# Designing a minibinder for L-threonylcarbamoyladenylate synthase

A protein surface that mixes exposed hydrocarbon with charged side chains poses a double problem: a binder must cover the greasy patches without stranding the charges away from water. The site considered here, on L-threonylcarbamoyladenylate synthase from Bacteroidota, offered such a mixture, spread over helices and loops. All structures and binding outcomes below were computer predictions, not measurements.

Target sequence: MNNFSAFDDDLEQALATLIDGGIILYPTDTIWGLGCDATNDQAVKRIFDIKKRPSHNPFIILVHSEAMLLKYVEEVPEIAFELIENAKQPLTLIFPKAKKISPLVCGQDNSIAIRVVNEPFCKALISTLKKPIVSTSANISGEPNPAIFSEIHQTIKQSVDYIVKYRQQDTTCHQPSSIIKILSNNKIEKIR

Starting 64-residue binder: MKRISGPSLEEFDALPFRSQLRELGREVGRIRSSEGKRKVIVQFLPFAEDFDDDEWEELLARLQ

Here is the predicted structure of the unmutated complex.
């Protein structure tokens, strides 16, 4: 059996880029995203600039596990773990009280949208970086979201510091994540 | 007293998170010191090595 990972070189290059505060274009368990270290204010600002995105529109961040989730949310209620364990497609949870992360990725109310990502490249990258990564669509704000790599506009590709090679030829259209908001009284609200 | 083996690291990694917490509770249940518990937990959850004291307090509280 071949133990060669299809993304070992990408992992090395993307990791070096993120450590330097750079921006990557990378595949996820949903669509391709623009990403950076979510704890690096300057990198987050650069993504807002690239996308021409209003500063009050927060980003989704990716973590590799529920254990990592505990680091970035003040209180994680039991319902959150139940939702994650039972999810049959990518799930993003909005929590009311973020911690230890750039306030620029958060909502005005200090809420934070987090996905425990289930994609091999993302899991390996986040595990090695030991920091959460921003995930946002690879387009200028207000323009259509690219479904596959070839649909990503050249201006976006030219604006990042590293473009992951893994899965560039993948034409599978993935569904966007479900989004569920966790309310302070242990209730939930399905957003999408 | 004889001990029954817990899961291997591979078996542990395959468990749902809430089951992982229950297993960690069993692994550290007779350890008195927080530092001793942390050393055992890091063997199962290497990422926790980077936790600060608040994060450790949160995780340990969930094991009870």
């Amino acid at each position: 059996m071949n133990n060669f990972s299809a993304f070992d070189d990408d992992l090395e290059q993307a990791l070096a880029t993120l450590i330097d505060g750079g921006i990557i274009l990378y595949p996820t368990d949903t669509i391709w995203g623009l990403g950076c270290d979510a704890t690096n204010d300057q990198a987050v600002k650069r993504i807002f600039d690239i996308k021409k995105r209003p500063s009050h529109n927060p980003f989704i961040i990716l973590v590799h596990s529920e254990a990592m989730l505990l680091k970035y949310v003040e209180e994680v209620p039991e319902i959150a773990f139940e939702l994650i364990e039972n999810a049959k497609q990518p799930l993003t949870l909005i929590f009311p009280k973020a911690k230890k992360i750039s306030p620029l990725v958060c909502g005005q109310d200090n809420s934070i949208a987090i996905r425990v990502v289930n994609e091999p490249f993302c899991k390996a990258l986040i595990s090695t970086l030991k920091k959460p990564i921003v995930s946002t669509s690879a387009n200028i704000s207000g323009e259509p979201n690219p479904a596959i790599f070839s649909e990503i506009h050249q201006t976006i590709k030219q604006s990042v510091d590293y473009i992951v090679k893994y899965r560039q030829q993948d034409t599978t259209c993935h569904q966007p994540s479900s989004i569920i908001k966790i309310l302070s009284n242990n209730k939930i609200e399905k957003i999408r | 007293m004889k001990r029954i083996s817990g899961p291997s690291l591979e078996e542990f990694d395959a468990l749902p998170f809430r089951s992982q917490l229950r297993e960690l509770g069993r692994e550290v249940g007779r350890i008195r010191s927080s530092e001793g518990k942390r050393k055992v937990i890091v063997q199962f959850l290497p990422f926790a090595e980077d936790f600060d004291d608040d994060e450790w307090e949160e995780l340990l509280a969930r094991l009870q």

Residues numbered 64 or higher below belong to the target, and the rest to the binder. Initially, the binder's Pro16, Phe17 and Arg18 lay around the target's Phe81 and Glu85, while Phe47 and several acidic residues faced a lysine-rich stretch. Each mutant was built from and compared with the template, the best design up to that point.

## The C-terminal helix

The first mutant, S5G with E58Q, was flagged for a predicted affinity gain. Loop position 5 made no steady contact with either side chain. In helix 5, Glu58 had made none, whereas Gln58 hydrogen-bonded to the backbone of the target's Glu74. An amide can donate a hydrogen bond where a carboxylate cannot, a plausible explanation, although neither substitution was tested alone. This mutant became the template.

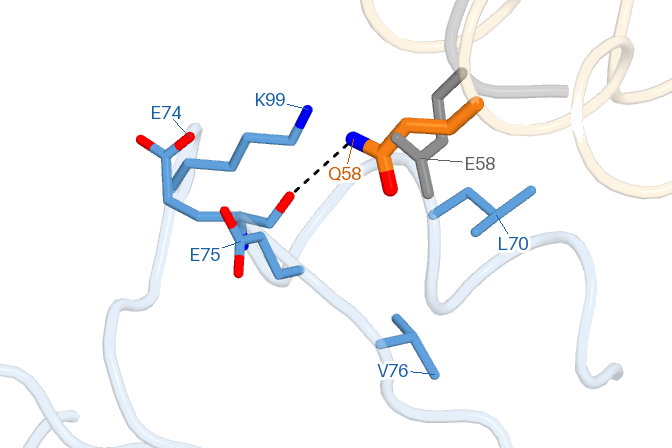
E58Q near the target's Glu74 and Val76, with the old side chain gray, the new one orange and target residues blue. Throughout, dashed lines are the polar contacts of just the one model drawn; a bond that most other predictions lack is treated as absent in the text.

The R62Y mutant, also in helix 5, showed poorer predicted binding. Tyrosine kept arginine's hydrogen bond to the Val76 backbone and its contact with Phe81, and reached Leu70, but lost the salt bridge to Glu78. A long, rigid ring may have suited this partly polar spot less well. The template stood.

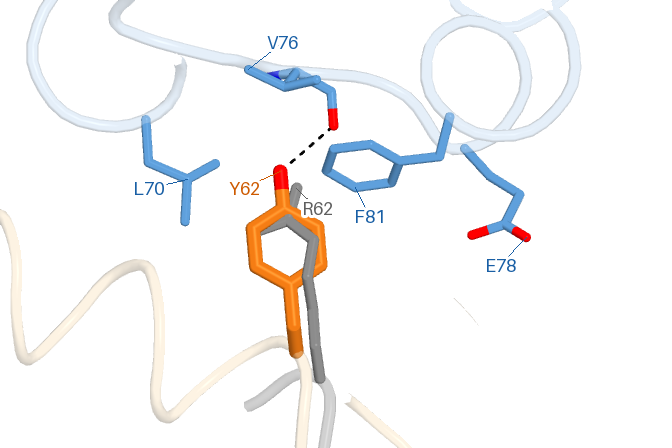
R62Y among the target's Leu70, Val76, Glu78 and Phe81.

With R32K and R62Y together, the target was expected to be held more weakly. Loop position 32 stayed clear of the target, and Tyr62 behaved as before, so the tyrosine was the likely cause. Neither was kept.

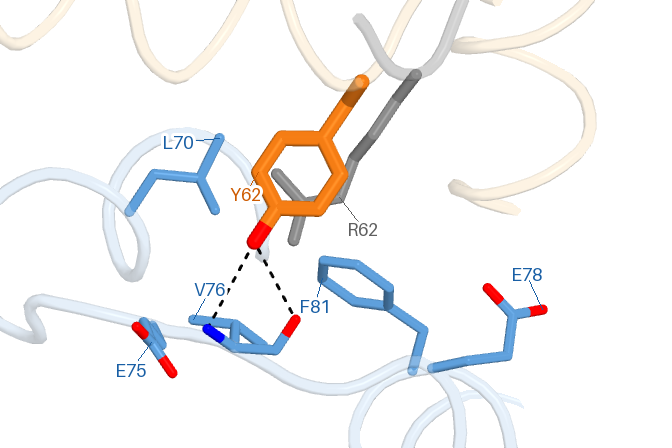
R62Y in the double mutant, near the target's Leu70, Glu78 and Phe81.

## Helix 2 and the surrounding contacts

The F17P and F51L mutant was compared with the template, and its predicted binding was judged far worse. Phe17, in helix 2, had rested against Glu66, Ala67 and Phe81, and the loop residue Phe51 against Leu70. With both rings gone, no reliable bound arrangement emerged. The pair was discarded.

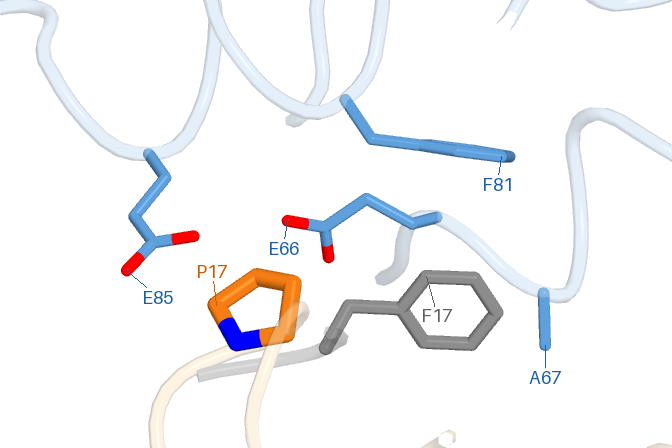
F17P laid onto the template's pose, near the target's Glu66, Ala67, Phe81 and Glu85.

The binder bearing F17V and E55M was predicted to stick far worse than the template. Valine shrank position 17, while methionine in helix 5 removed a charge that had paired with Lys71, Lys99 and Lys100. Either change could explain why the docking became uncertain, and neither was kept.

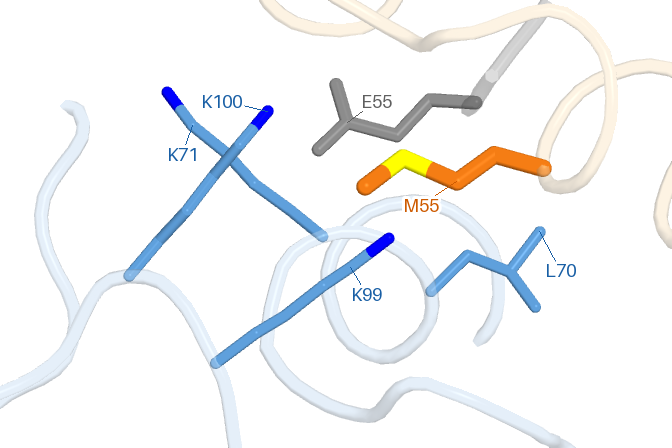
E55M near the target's Leu70, Lys71, Lys99 and Lys100.

R18A with F47Y was flagged for a predicted affinity loss. In helix 2, alanine gave up Arg18's packing against Phe81 and Glu82 and its salt bridge to Glu85, which it only grazed. In helix 4, Tyr47 still met His64, Met68 and Lys71, but traded contact with Lys130 for a hydrogen bond to Tyr72. The effects could not be separated, and the template stood.

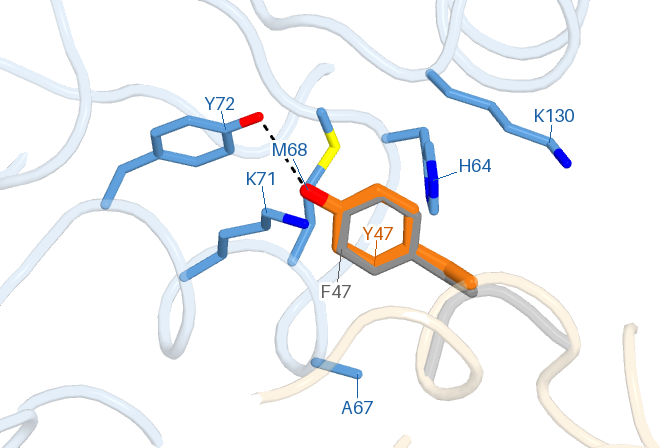
F47Y among the target's His64, Met68, Lys71, Tyr72 and Lys130.

The P16M mutant showed far poorer predicted binding. Pro16, in the loop before helix 2, had leaned on Glu85; with methionine, the binder could not be placed with confidence. Proline's restricted backbone may have helped to position Phe17 and Arg18, and it stayed.

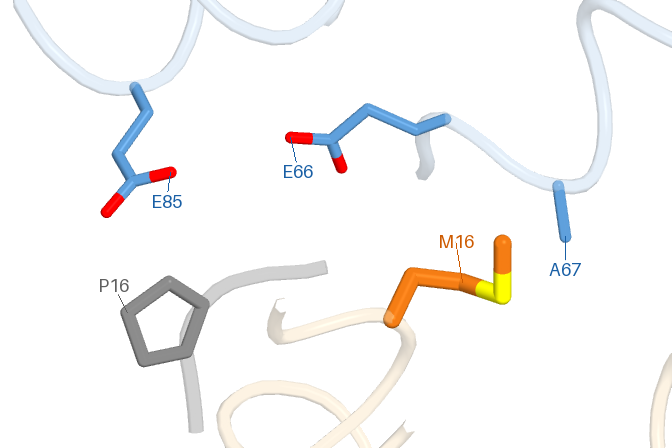
P16M laid onto the template's pose, near the target's Glu66, Ala67 and Glu85.

Were F17M and F47R adopted, the target was expected to be held far more weakly. No dependable complex was found. Methionine lacks Phe17's flat face, and arginine brought positive charge to a position bordered by Lys71 and Lys130, so either might have been responsible. Both were dropped.

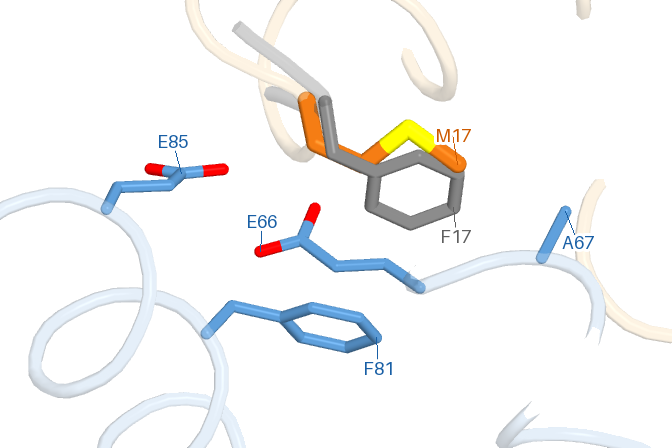
F17M near the target's Glu66, Ala67, Phe81 and Glu85.

The F17H mutant was assessed next, and its predicted binding was judged far worse. The binder shifted: His17 left Glu66, Ala67 and Phe81 to touch Val116 and hydrogen-bond to the Val117 backbone. This lone substitution suggested that a smaller, polar ring could not replace phenylalanine on that largely nonpolar patch. Phe17 stayed.

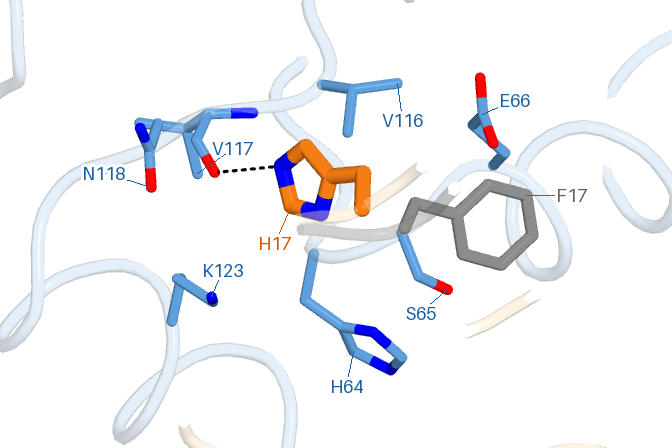
F17H near the target's Val116 and Val117, with the old binder laid onto the new pose.

## Helix 4 and its flanking loops

The binder bearing L45I and F51Y, both in loops, was predicted to stick better than the template. Ile45 brushed Ala67, where leucine had made no steady contact. Position 51 moved from Leu70 to Ala67, packing against it and hydrogen-bonding to its backbone. Tyrosine's hydroxyl may have secured the ring there, although neither change was isolated. This mutant became the template.

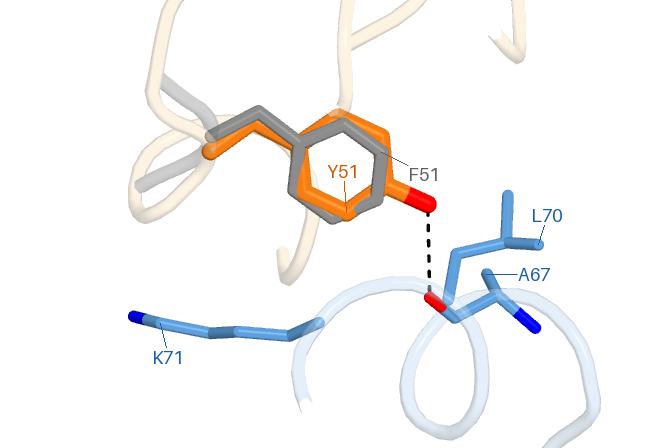
F51Y near the target's Ala67, Leu70 and Lys71.

D50H with Y51W was flagged for a large predicted affinity loss. His50, in helix 4, lost the backbone hydrogen bond that Asp50 had made to Lys71. Trp51 still touched Ala67 but without the hydrogen bond, and Phe47 lost Lys71 and Lys130. The added bulk may have disturbed the whole segment. The pair was discarded.

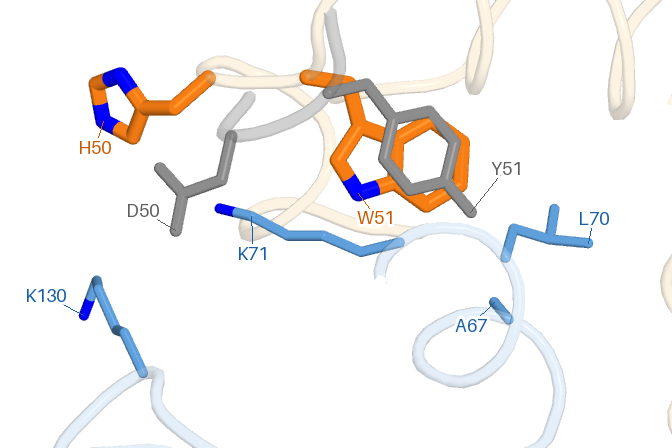
Y51W and D50H near the target's Ala67, Leu70, Lys71 and Lys130.

The D50E mutant showed better predicted binding. Glutamate kept the backbone hydrogen bond to Lys71 and, being a methylene longer, also lay against Lys130 and formed a salt bridge with it. The extra reach probably accounted for the gain, and this mutant became the template.

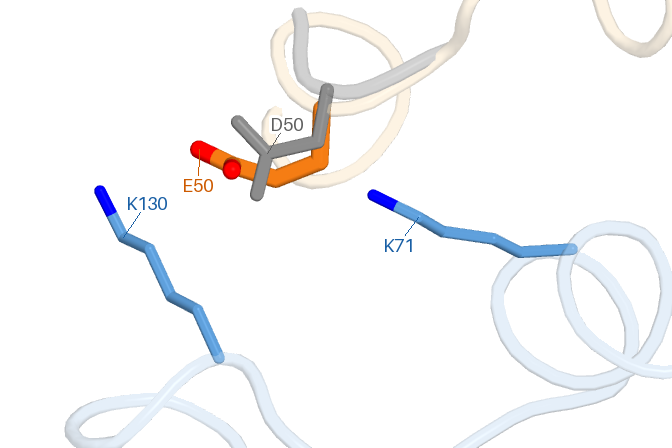
D50E beside the target's Lys71 and Lys130.

## The charged margins and neighboring rings

With D52W and D54Y, the target was expected to be held far more weakly. The loop residue Asp52 had paired with Lys100, and Asp54, in helix 5, with Lys99 and Lys100. Aromatic replacements left no credible docking, suggesting that these lysines favored acidic partners over large rings. Both aspartates stayed.

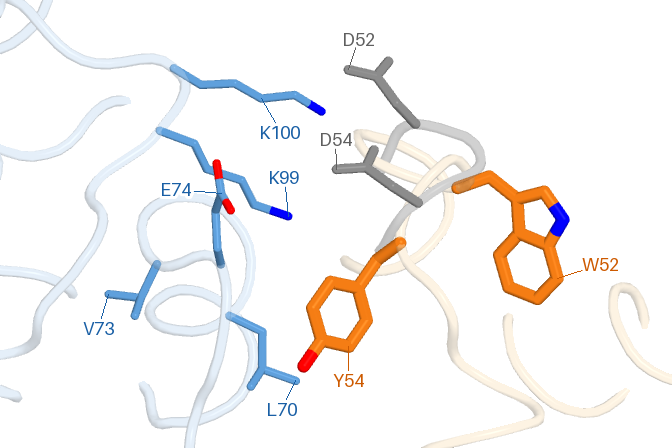
D54Y and D52W near the target's Glu74, Lys99 and Lys100.

The F17Y and E50D mutant was set against the template, and its predicted binding was judged far worse. Tyr17 kept phenylalanine's packing but lost a backbone hydrogen bond to Glu85, while Asp50 no longer reached Lys130. Reversing D50E probably explained part of the drop; the added hydroxyl may also have been poorly accommodated. Neither was kept.

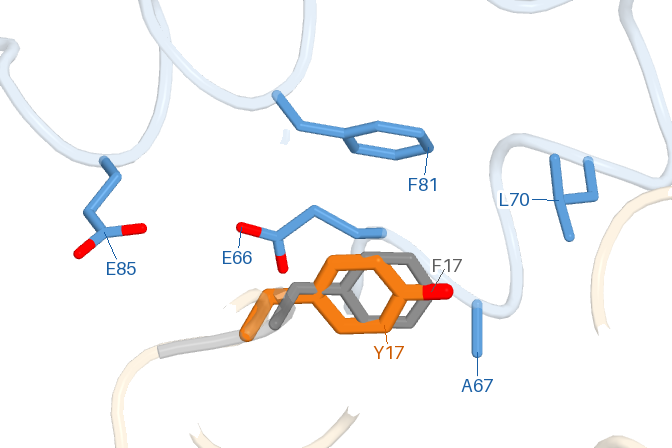
F17Y among the target's Glu66, Ala67, Phe81 and Glu85.

The binder bearing D52G and R62H was predicted to stick about as well as the template. Glycine forfeited the salt bridge to Lys100. His62 preserved the Val76 and Phe81 contacts and both touched and hydrogen-bonded to Glu78. The changes may have been individually harmless or may have offset each other. The template stood.

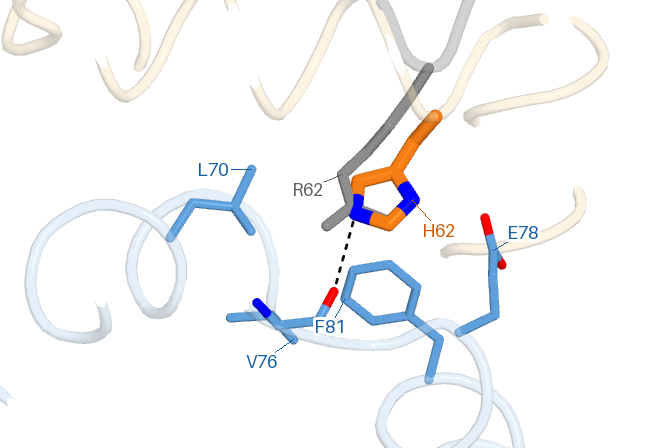
R62H among the target's Leu70, Val76, Glu78 and Phe81.

E50K was flagged as making little predicted difference to affinity. Lysine lost the salt bridge but still packed against Lys130 and kept the backbone hydrogen bond to Lys71. Length therefore appeared to matter more than charge at position 50. Glu50 was retained.

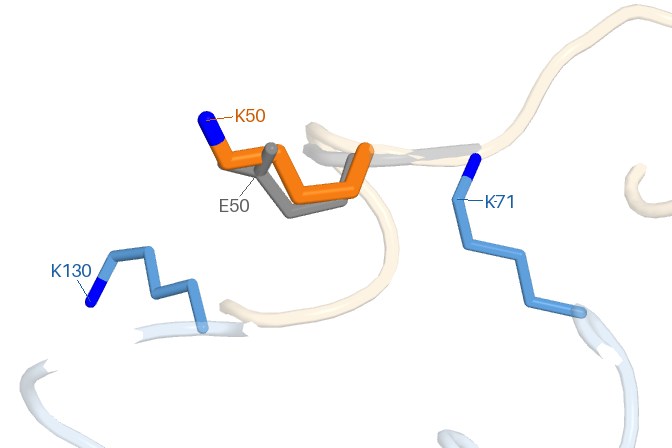
E50K beside the target's Lys71 and Lys130.

## What the target favors

The best design carried S5G, L45I, D50E, F51Y and E58Q. Its predicted binding was far better than that of the starting binder, and its interface was modelled with confidence, although Gln58 no longer made a steady contact.

Final sequence: MKRIGGPSLEEFDALPFRSQLRELGREVGRIRSSEGKRKVIVQFIPFAEEYDDDEWEQLLARLQ

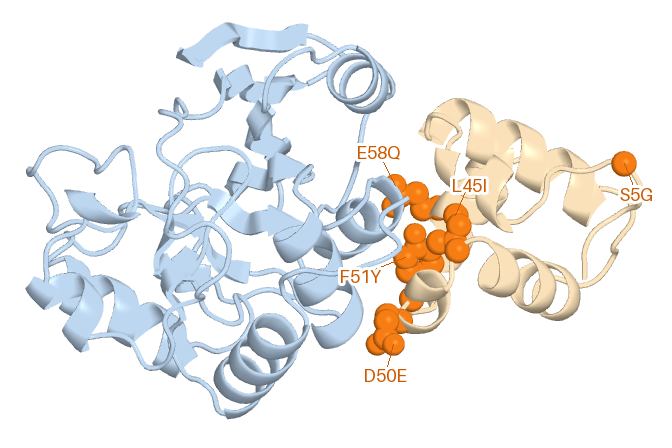
The final complex, with the target pale blue, the binder pale orange and side chains that differ from the start as orange spheres.

The predictions favored Pro16 followed by Phe17, whose nonpolar ring covered the target's Glu66, Ala67 and Phe81. Every mutant altering either position fared far worse, although only P16M and F17H were tested alone. Position 50 favored a long, flexible side chain that reached Lys130, with either charge.

Paired substitutions gave more tentative support to Arg18 beside Glu85, Phe47 over His64 and Met68, and Ile45 and Tyr51 at Ala67. They also favored keeping acidic residues, particularly Asp54 and Glu55, opposite Lys99 and Lys100. Position 62 suited arginine, or possibly histidine, beside Val76 and Phe81. The predictions argued against tyrosine there, against shortening position 50, and against replacing the acidic cluster with large rings.